The binder covers a surface of thermonuclease where beta strands, bearing a tyrosine and several small polar residues, meet helix and loop segments rich in arginine. It is a 73-residue minibinder that faces this surface with its first two helices and the loop that follows them. All structures and binding effects described here are computed, so experiments might tell a different story.

Target sequence: MKHTLYTYKAIVTSVYDGDTCTVDIDLGLHTWVRGEKIRLSRINAPELRRSERPEGLKSRDFLREQISGKEITIETIKDKKGKYGRYLGEIWIKNEKGKEINVNDLLVKRGFAVYKEY

Starting binder sequence: QPPIEYNLDQMINAMNTAVDKGLLSEDAEDKFINMYIPENKLYTEDQIIAKFRKEGFSDEEIDLFMRMLRALQ

In silico complex, binder last:
């Protein structure tokens, strides 16, 4: 219930890496916010730099496979951006049978990200 | 002759490489990540330079980035 206060339909316009993407958010009434950055909450994907790059590219490619160019549901955590101008969010997709799948959890389940422990 | 064009992945690779080499800062990388660059499109050098200027990159940062972008092709 409380999580629906910041829930939106969105179109993914790019995937930077396995935990960062860009979306155009549908606010309804023919109104859109374009180019918002989403950092997938609770998880870390490998970086696209140095020794992590091969695994980072695999993680990015998997996330692209799931969400790029598609309509998704995002749930932003408190309607505010973090230090780097990104919203923390959960991304939801529907599978072929209409079941809601949490993409943040999917990445960890498939070995493309780990849950944050700090 | 048509202008040379680049896609988002080429730009990401150039930024990541320039930061790895210490030519650009991690703050520059964060500004780049925040730019609006839809994937699966091609961009001319002039378009890239204009986008970077609009985002507040300095002329030195843009020059370093463009040199890396060209060099990695």

Each mutant is made from the running best, initially the starting binder, and compared with it. Substitutions are always in the binder.

What happens with D9E+E26R?

Prediction: Binding is predicted to be weaker. In the binder, D9 on helix 1 forms salt bridges with target R60 and R64, while E26 on helix 2 pairs with target R49. The mutant cannot be placed reliably, so its contacts are unknown. An arginine facing R49 plausibly causes repulsion, although the longer acid at position 9 may also contribute.

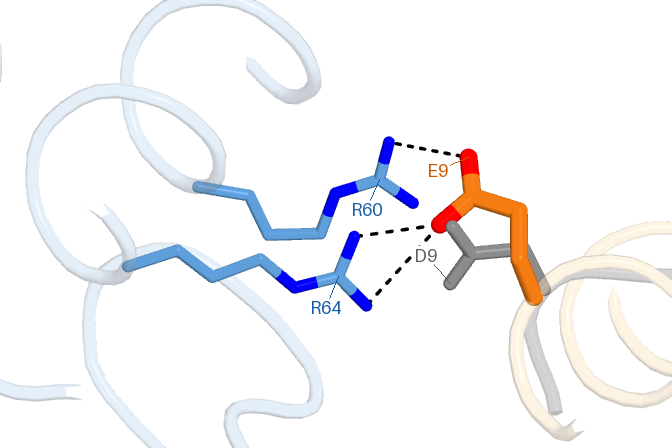
D9E is shown near target R60 and R64, with the old side chain gray, the new one orange and target residues blue. The close-ups each come from a single predicted structure, whose polar contacts are dashed; only those that persist from model to model count as bonds in the text.

How does I12L+N16A+Y36R fare?

Prediction: Predicted binding is reduced. On helix 1, binder I12 rests against target Y16 and binder N16 hydrogen bonds to it; leucine only grazes the ring, and alanine cannot make that bond. In the binder loop, R36 gains a salt bridge with target D24 but loses the tyrosine's contact with target T22. A looser fit at either site could be responsible.

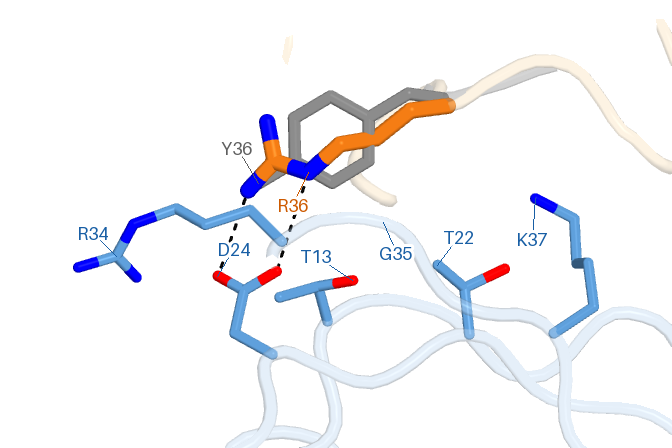
Y36R is shown among target T22, D24, R34 and G35.

What does N16V+N34D+M35V do?

Prediction: This combination is expected to enhance affinity. Binder V16 gives up the hydrogen bond to target Y16 and lies against target L48 and R49, whose hydrocarbon portions suit valine. At the end of helix 2, D34 replaces hydrogen bonds to target Y84 and R86 with a salt bridge to R86. Binder V35 keeps the backbone hydrogen bond to target K37, and binder D27 gains a salt bridge with target K83. No substitution can be credited alone, and all three pass into the new running best.

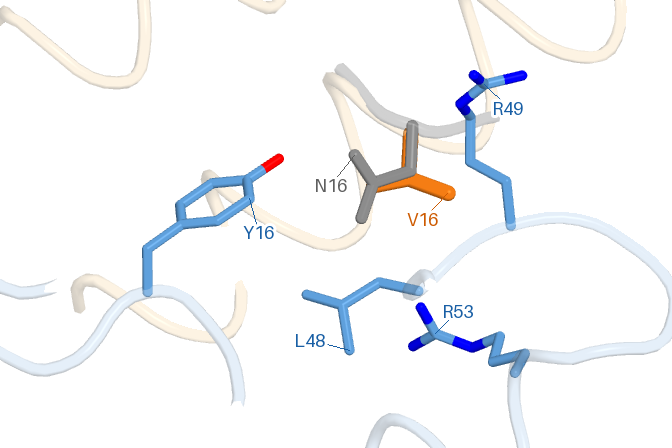
N16V is shown with target Y16, L48, R49 and R53.

What is the effect of D27L+E39K?

Prediction: The mutant is predicted to bind far more weakly. Binder E39, in the loop, forms a salt bridge with target R64 and hydrogen bonds to target S68 and the backbone of V15. Lysine would bring positive charge to that arginine, while leucine on helix 2 removes the acid paired with target K83. These explanations are inferences, since no dependable bound structure emerges.

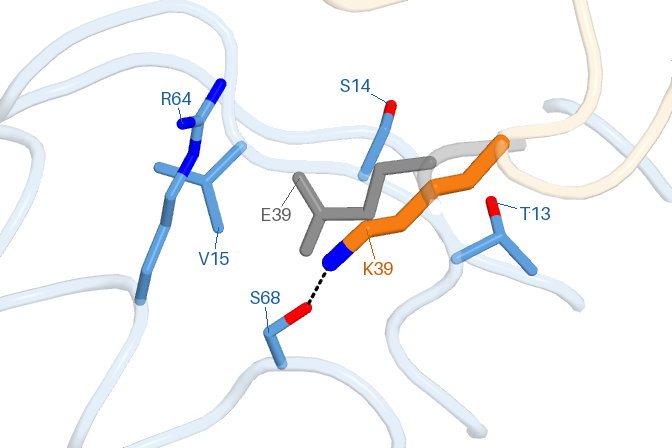
E39K is shown beside target T13, S14, V15, R64 and S68.

How does L8A+D34Y compare?

Prediction: Predicted binding is much weaker. Binder L8 on helix 1 only brushes target S14 and R64, whereas binder D34 sits against target K37 and pairs with R86. The mutant's position on the target is uncertain. A bulky ring may not fit at position 34, or alanine at position 8 may deprive the binder of supporting packing.

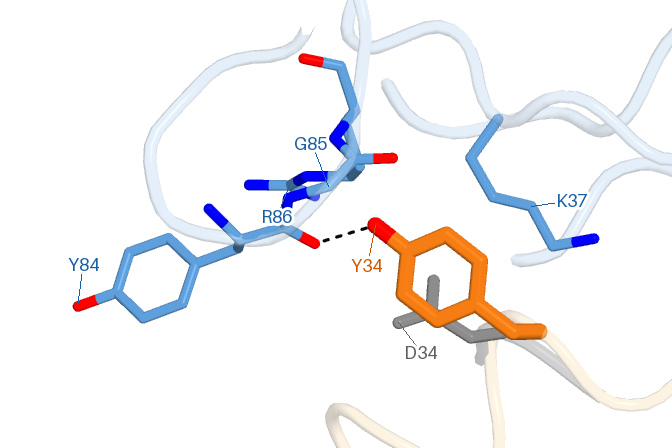
D34Y is shown with target K37, Y84, G85 and R86.

What follows from I12K+E39K?

Prediction: The pair is expected to reduce affinity sharply. One lysine replaces the hydrophobic helix 1 residue that touches target Y16, and the other replaces the acid that pairs with target R64. No convincing complex is obtained. Added positive charge probably suits this arginine-rich surface poorly, but the two effects cannot be separated.

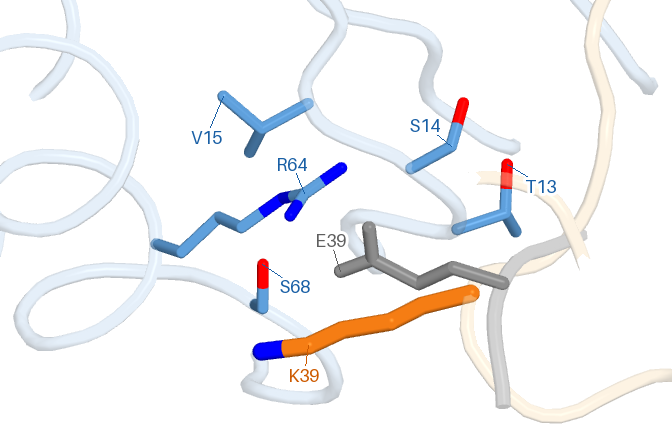
E39K is overlaid on the earlier design's pose, near target S14, V15, R64 and S68.

What happens with D34S+E39Q?

Prediction: Predicted binding is reduced. Binder S34 makes a backbone hydrogen bond to target K37 but lacks the salt bridge with R86. Binder Q39 preserves the backbone contacts with target T13 and V15, yet loses the salt bridge with R64 and the hydrogen bond to S68. Glutamine has nearly the shape of glutamate, which suggests that charge matters here, although serine may share the cost.

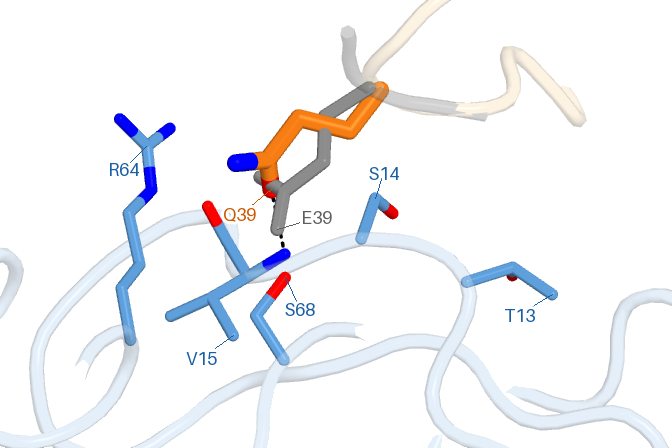
E39Q is shown among target T13, S14, V15, R64 and S68.

How does V35M+Y36R+P38E fare?

Prediction: This loop mutant is predicted to bind more weakly. Binder M35 retains the backbone bond to target K37, and E38, like the proline before it, hardly reaches target T13. The clearest change is at binder position 36, where tyrosine lies across target T22 and G35 and hydrogen bonds to D24. Arginine pairs with D24 but abandons that packing and approaches the positive charge of target R34, a seemingly poor exchange.

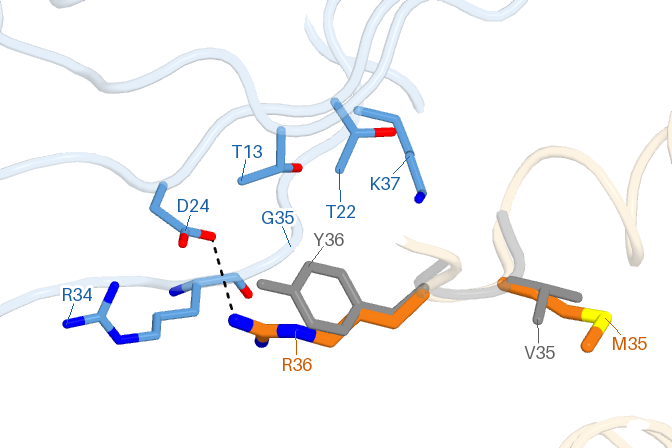
Y36R and V35M are shown with target T22, D24, R34, G35 and K37.

What does V19T+F32E+E39D do?

Prediction: Predicted binding is greatly reduced. Binder V19 on helix 1 leans on target R49, and F32 on helix 2 meets target Y16; both become more polar. Aspartate at binder position 39 keeps the charge but may be too short for glutamate's contacts. Without a reliable placement of the mutant, any of the three could be responsible.

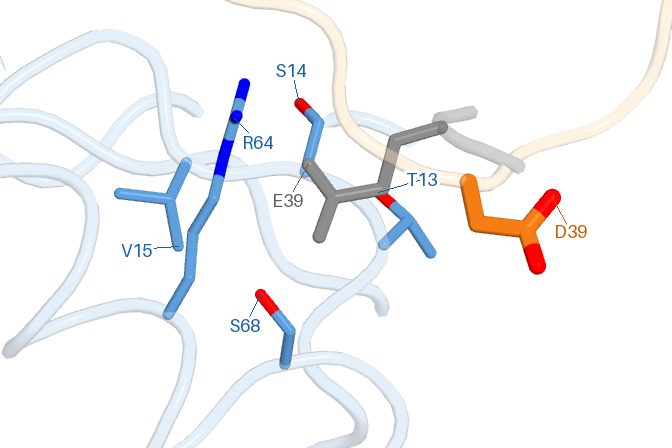
E39D is superimposed on the earlier design's pose, beside target T13, V15, R64 and S68.

What is the effect of V19E+Y36R?

Prediction: These substitutions are expected to reduce affinity. Binder E19 turns a packing contact with target R49 into a salt bridge, but binder E26 loses its own bridge to that arginine and binder V16 loses its packing there. The new acid thus appears to displace existing partners. Meanwhile, binder R36 touches target G35 without the tyrosine's contacts to T22 and D24.

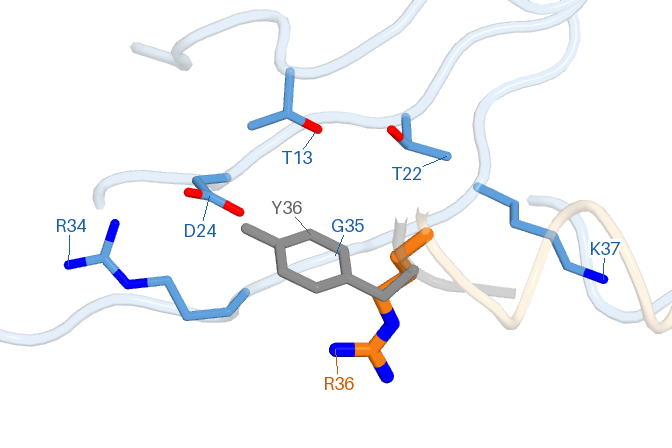
Y36R is shown near target T22, D24, R34 and G35.

How does L8K+D20H+Y36H compare?

Prediction: The mutant is predicted to bind much more weakly. Binder D20 on helix 1 lies against target R49 and forms a salt bridge with R50, which histidine cannot reproduce. The smaller ring at binder position 36 may not span target T22, D24 and G35, and K8 would add positive charge near target R64. The bound arrangement is too uncertain to distinguish these possibilities.

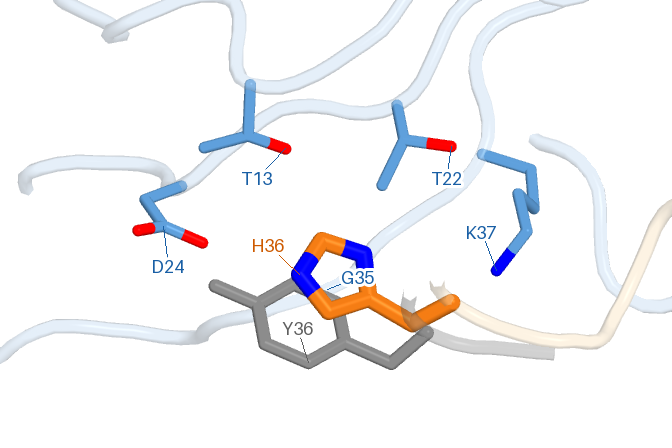
Y36H is shown with target T22, D24, G35 and K37.

What follows from T17E+E39N?

Prediction: Predicted binding is far weaker. Binder T17 on helix 1 has no persistent contact with the target, so suspicion falls on position 39. Asparagine is both shorter than glutamate and neutral, and probably cannot maintain the links to target V15, R64 and S68. No trustworthy complex is available to confirm this, and an effect of E17 remains possible.

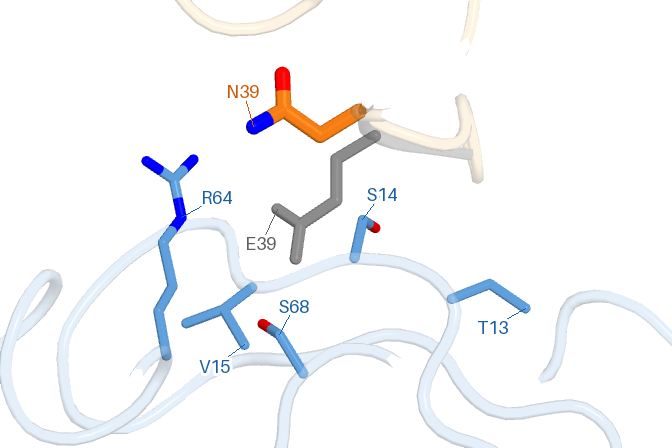
E39N is laid over the earlier design's pose, with target T13, V15, R64 and S68.

What happens with Y36R+E39Q?

Prediction: Together they are expected to reduce affinity greatly. Binder R36 pairs with target D24 but leaves T22, and binder Q39 trades the salt bridge with target R64 for a hydrogen bond while losing S68. Farther away, binder V19 and E26 stop packing against target R49, and binder D27 loses target K83. Disturbing both loop positions may loosen the wider interface, even though each new side chain finds a partner.

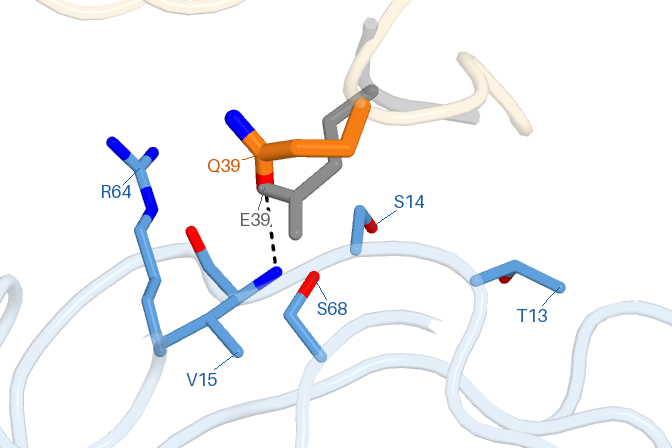
E39Q is shown beside target S14, V15, R64 and S68.

How does E26Y+F32A fare?

Prediction: Predicted binding is sharply reduced. Both substitutions lie on helix 2, where E26 pairs with target R49 and F32 contacts target Y16. Tyrosine lacks the charge for the first role and alanine the bulk for the second. The combined loss is a plausible cause, though the mutant has no well-defined position on the target.

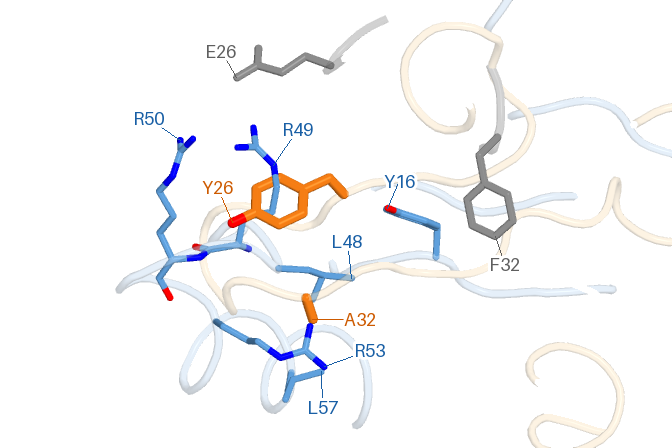
E26Y and F32A are overlaid on the earlier design's pose, near target Y16, L48, R49 and R53.

What does D27N+F32A do?

Prediction: Binding is predicted to be weaker. Neither new side chain holds a steady contact, so the salt bridge to target K83 and the phenylalanine's packing with target Y16 both disappear. Binder Y36 now touches target Y16 and leaves T22, D24 and G35. This suggests that F32 helps organize its neighbors, although its effect is not isolated.

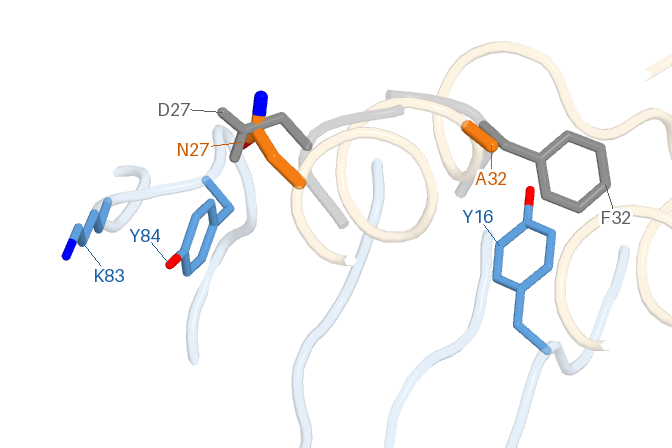
D27N and F32A are shown with target Y16, K83 and Y84.

What is the effect of V16A+P38D+E55Y?

Prediction: This mutant is predicted to bind more weakly. Binder A16 still meets target R49 but no longer packs against L48, and binder D27 and E29 lose their bonds to target K83 and Y16, respectively. Binder position 38 remains at the fringe of target T13, while position 55 on helix 3 has no lasting target contact before or after. The smaller side chain at position 16 offers the most direct explanation, though an unproven one.

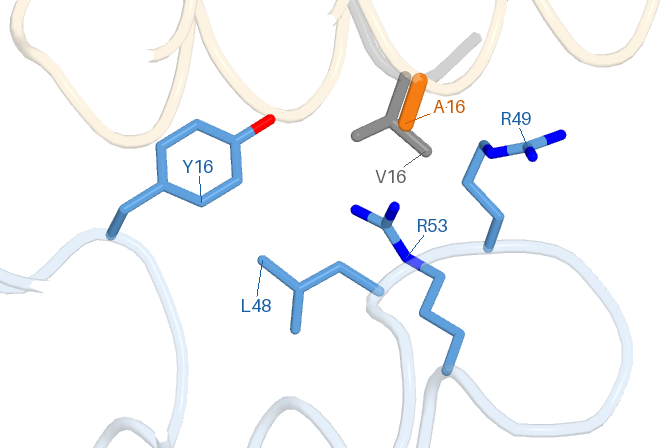
V16A is shown among target Y16, L48, R49 and R53.

How does L8Y+D34L compare?

Prediction: Predicted binding is greatly improved. Where leucine only skimmed the surface, binder Y8 settles against target S14 and Y16. Binder L34 gives up the salt bridge with target R86, but fits against K37 and G85 and hydrogen bonds to K37 through its backbone. Closer packing apparently outweighs the lost charge pair, though the share of each substitution is unknown. Both are carried into the new running best.

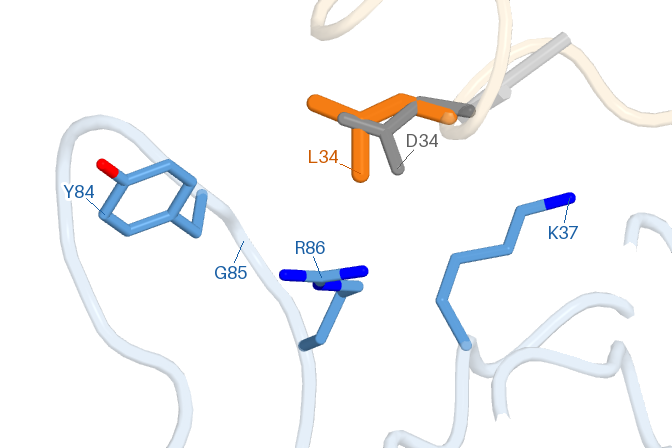
D34L is shown with target K37, Y84, G85 and R86.

What follows from V16T+L34Q?

Prediction: Predicted binding is stronger. Binder T16, branched like valine, keeps contact with target R49 and exchanges packing against L48 for a hydrogen bond to R53. Binder Q34 loses leucine's contacts with target K37 but stays against G85 and hydrogen bonds to the backbone of Y84 and G85. Both side chains seem to combine a good fit with polar groups that find partners, and this mutant becomes the running best.

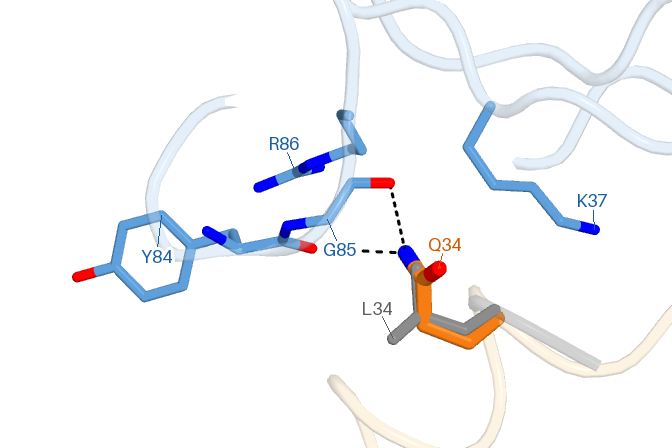
L34Q is shown beside target K37, Y84, G85 and R86.

The best design overall carries L8Y+N16T+N34Q+M35V relative to the start. It is predicted to bind far more tightly than the starting binder, and its interface is modelled with confidence.

Final binder sequence: QPPIEYNYDQMINAMTTAVDKGLLSEDAEDKFIQVYIPENKLYTEDQIIAKFRKEGFSDEEIDLFMRMLRALQ

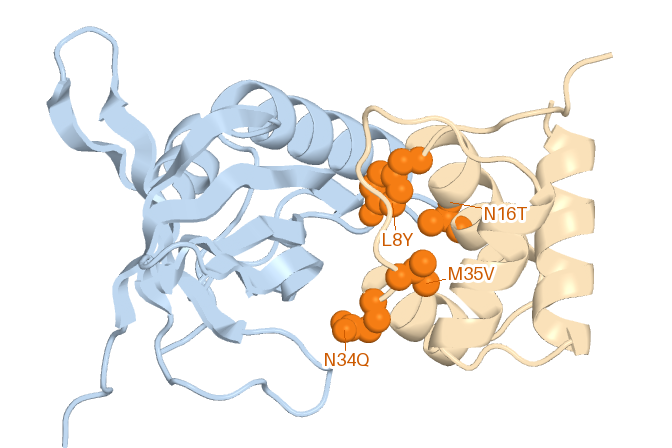
The final complex is shown with the target pale blue, the binder pale orange and the side chains that differ from the start as orange spheres.

Against this target, the predictions favor a binder that surrounds target Y16 with hydrophobic and aromatic side chains, here Y8, I12, F32 and I33. Around that patch they favor acids facing the arginines: binder D9 toward target R60 and R64, and binder D20 and E26 toward the target loop holding R49 and R50. In the binder loop, they favor glutamate at 39, with the length and charge to engage target R64 and S68, and tyrosine at 36, which both packs and hydrogen bonds. Every mutant altering either position has weaker predicted binding.

Binder position 16 does well with a small branched residue such as threonine or valine. Position 34 accommodates leucine or glutamine against target G85 and needs no salt bridge, while binder position 35 holds target K37 through its backbone. The predictions discourage adding positive charge near the target's arginines, removing the ring of binder F32, and sacrificing established packing for a new salt bridge. Because every mutant combines substitutions, these preferences are inferred from patterns and are firmest where they recur.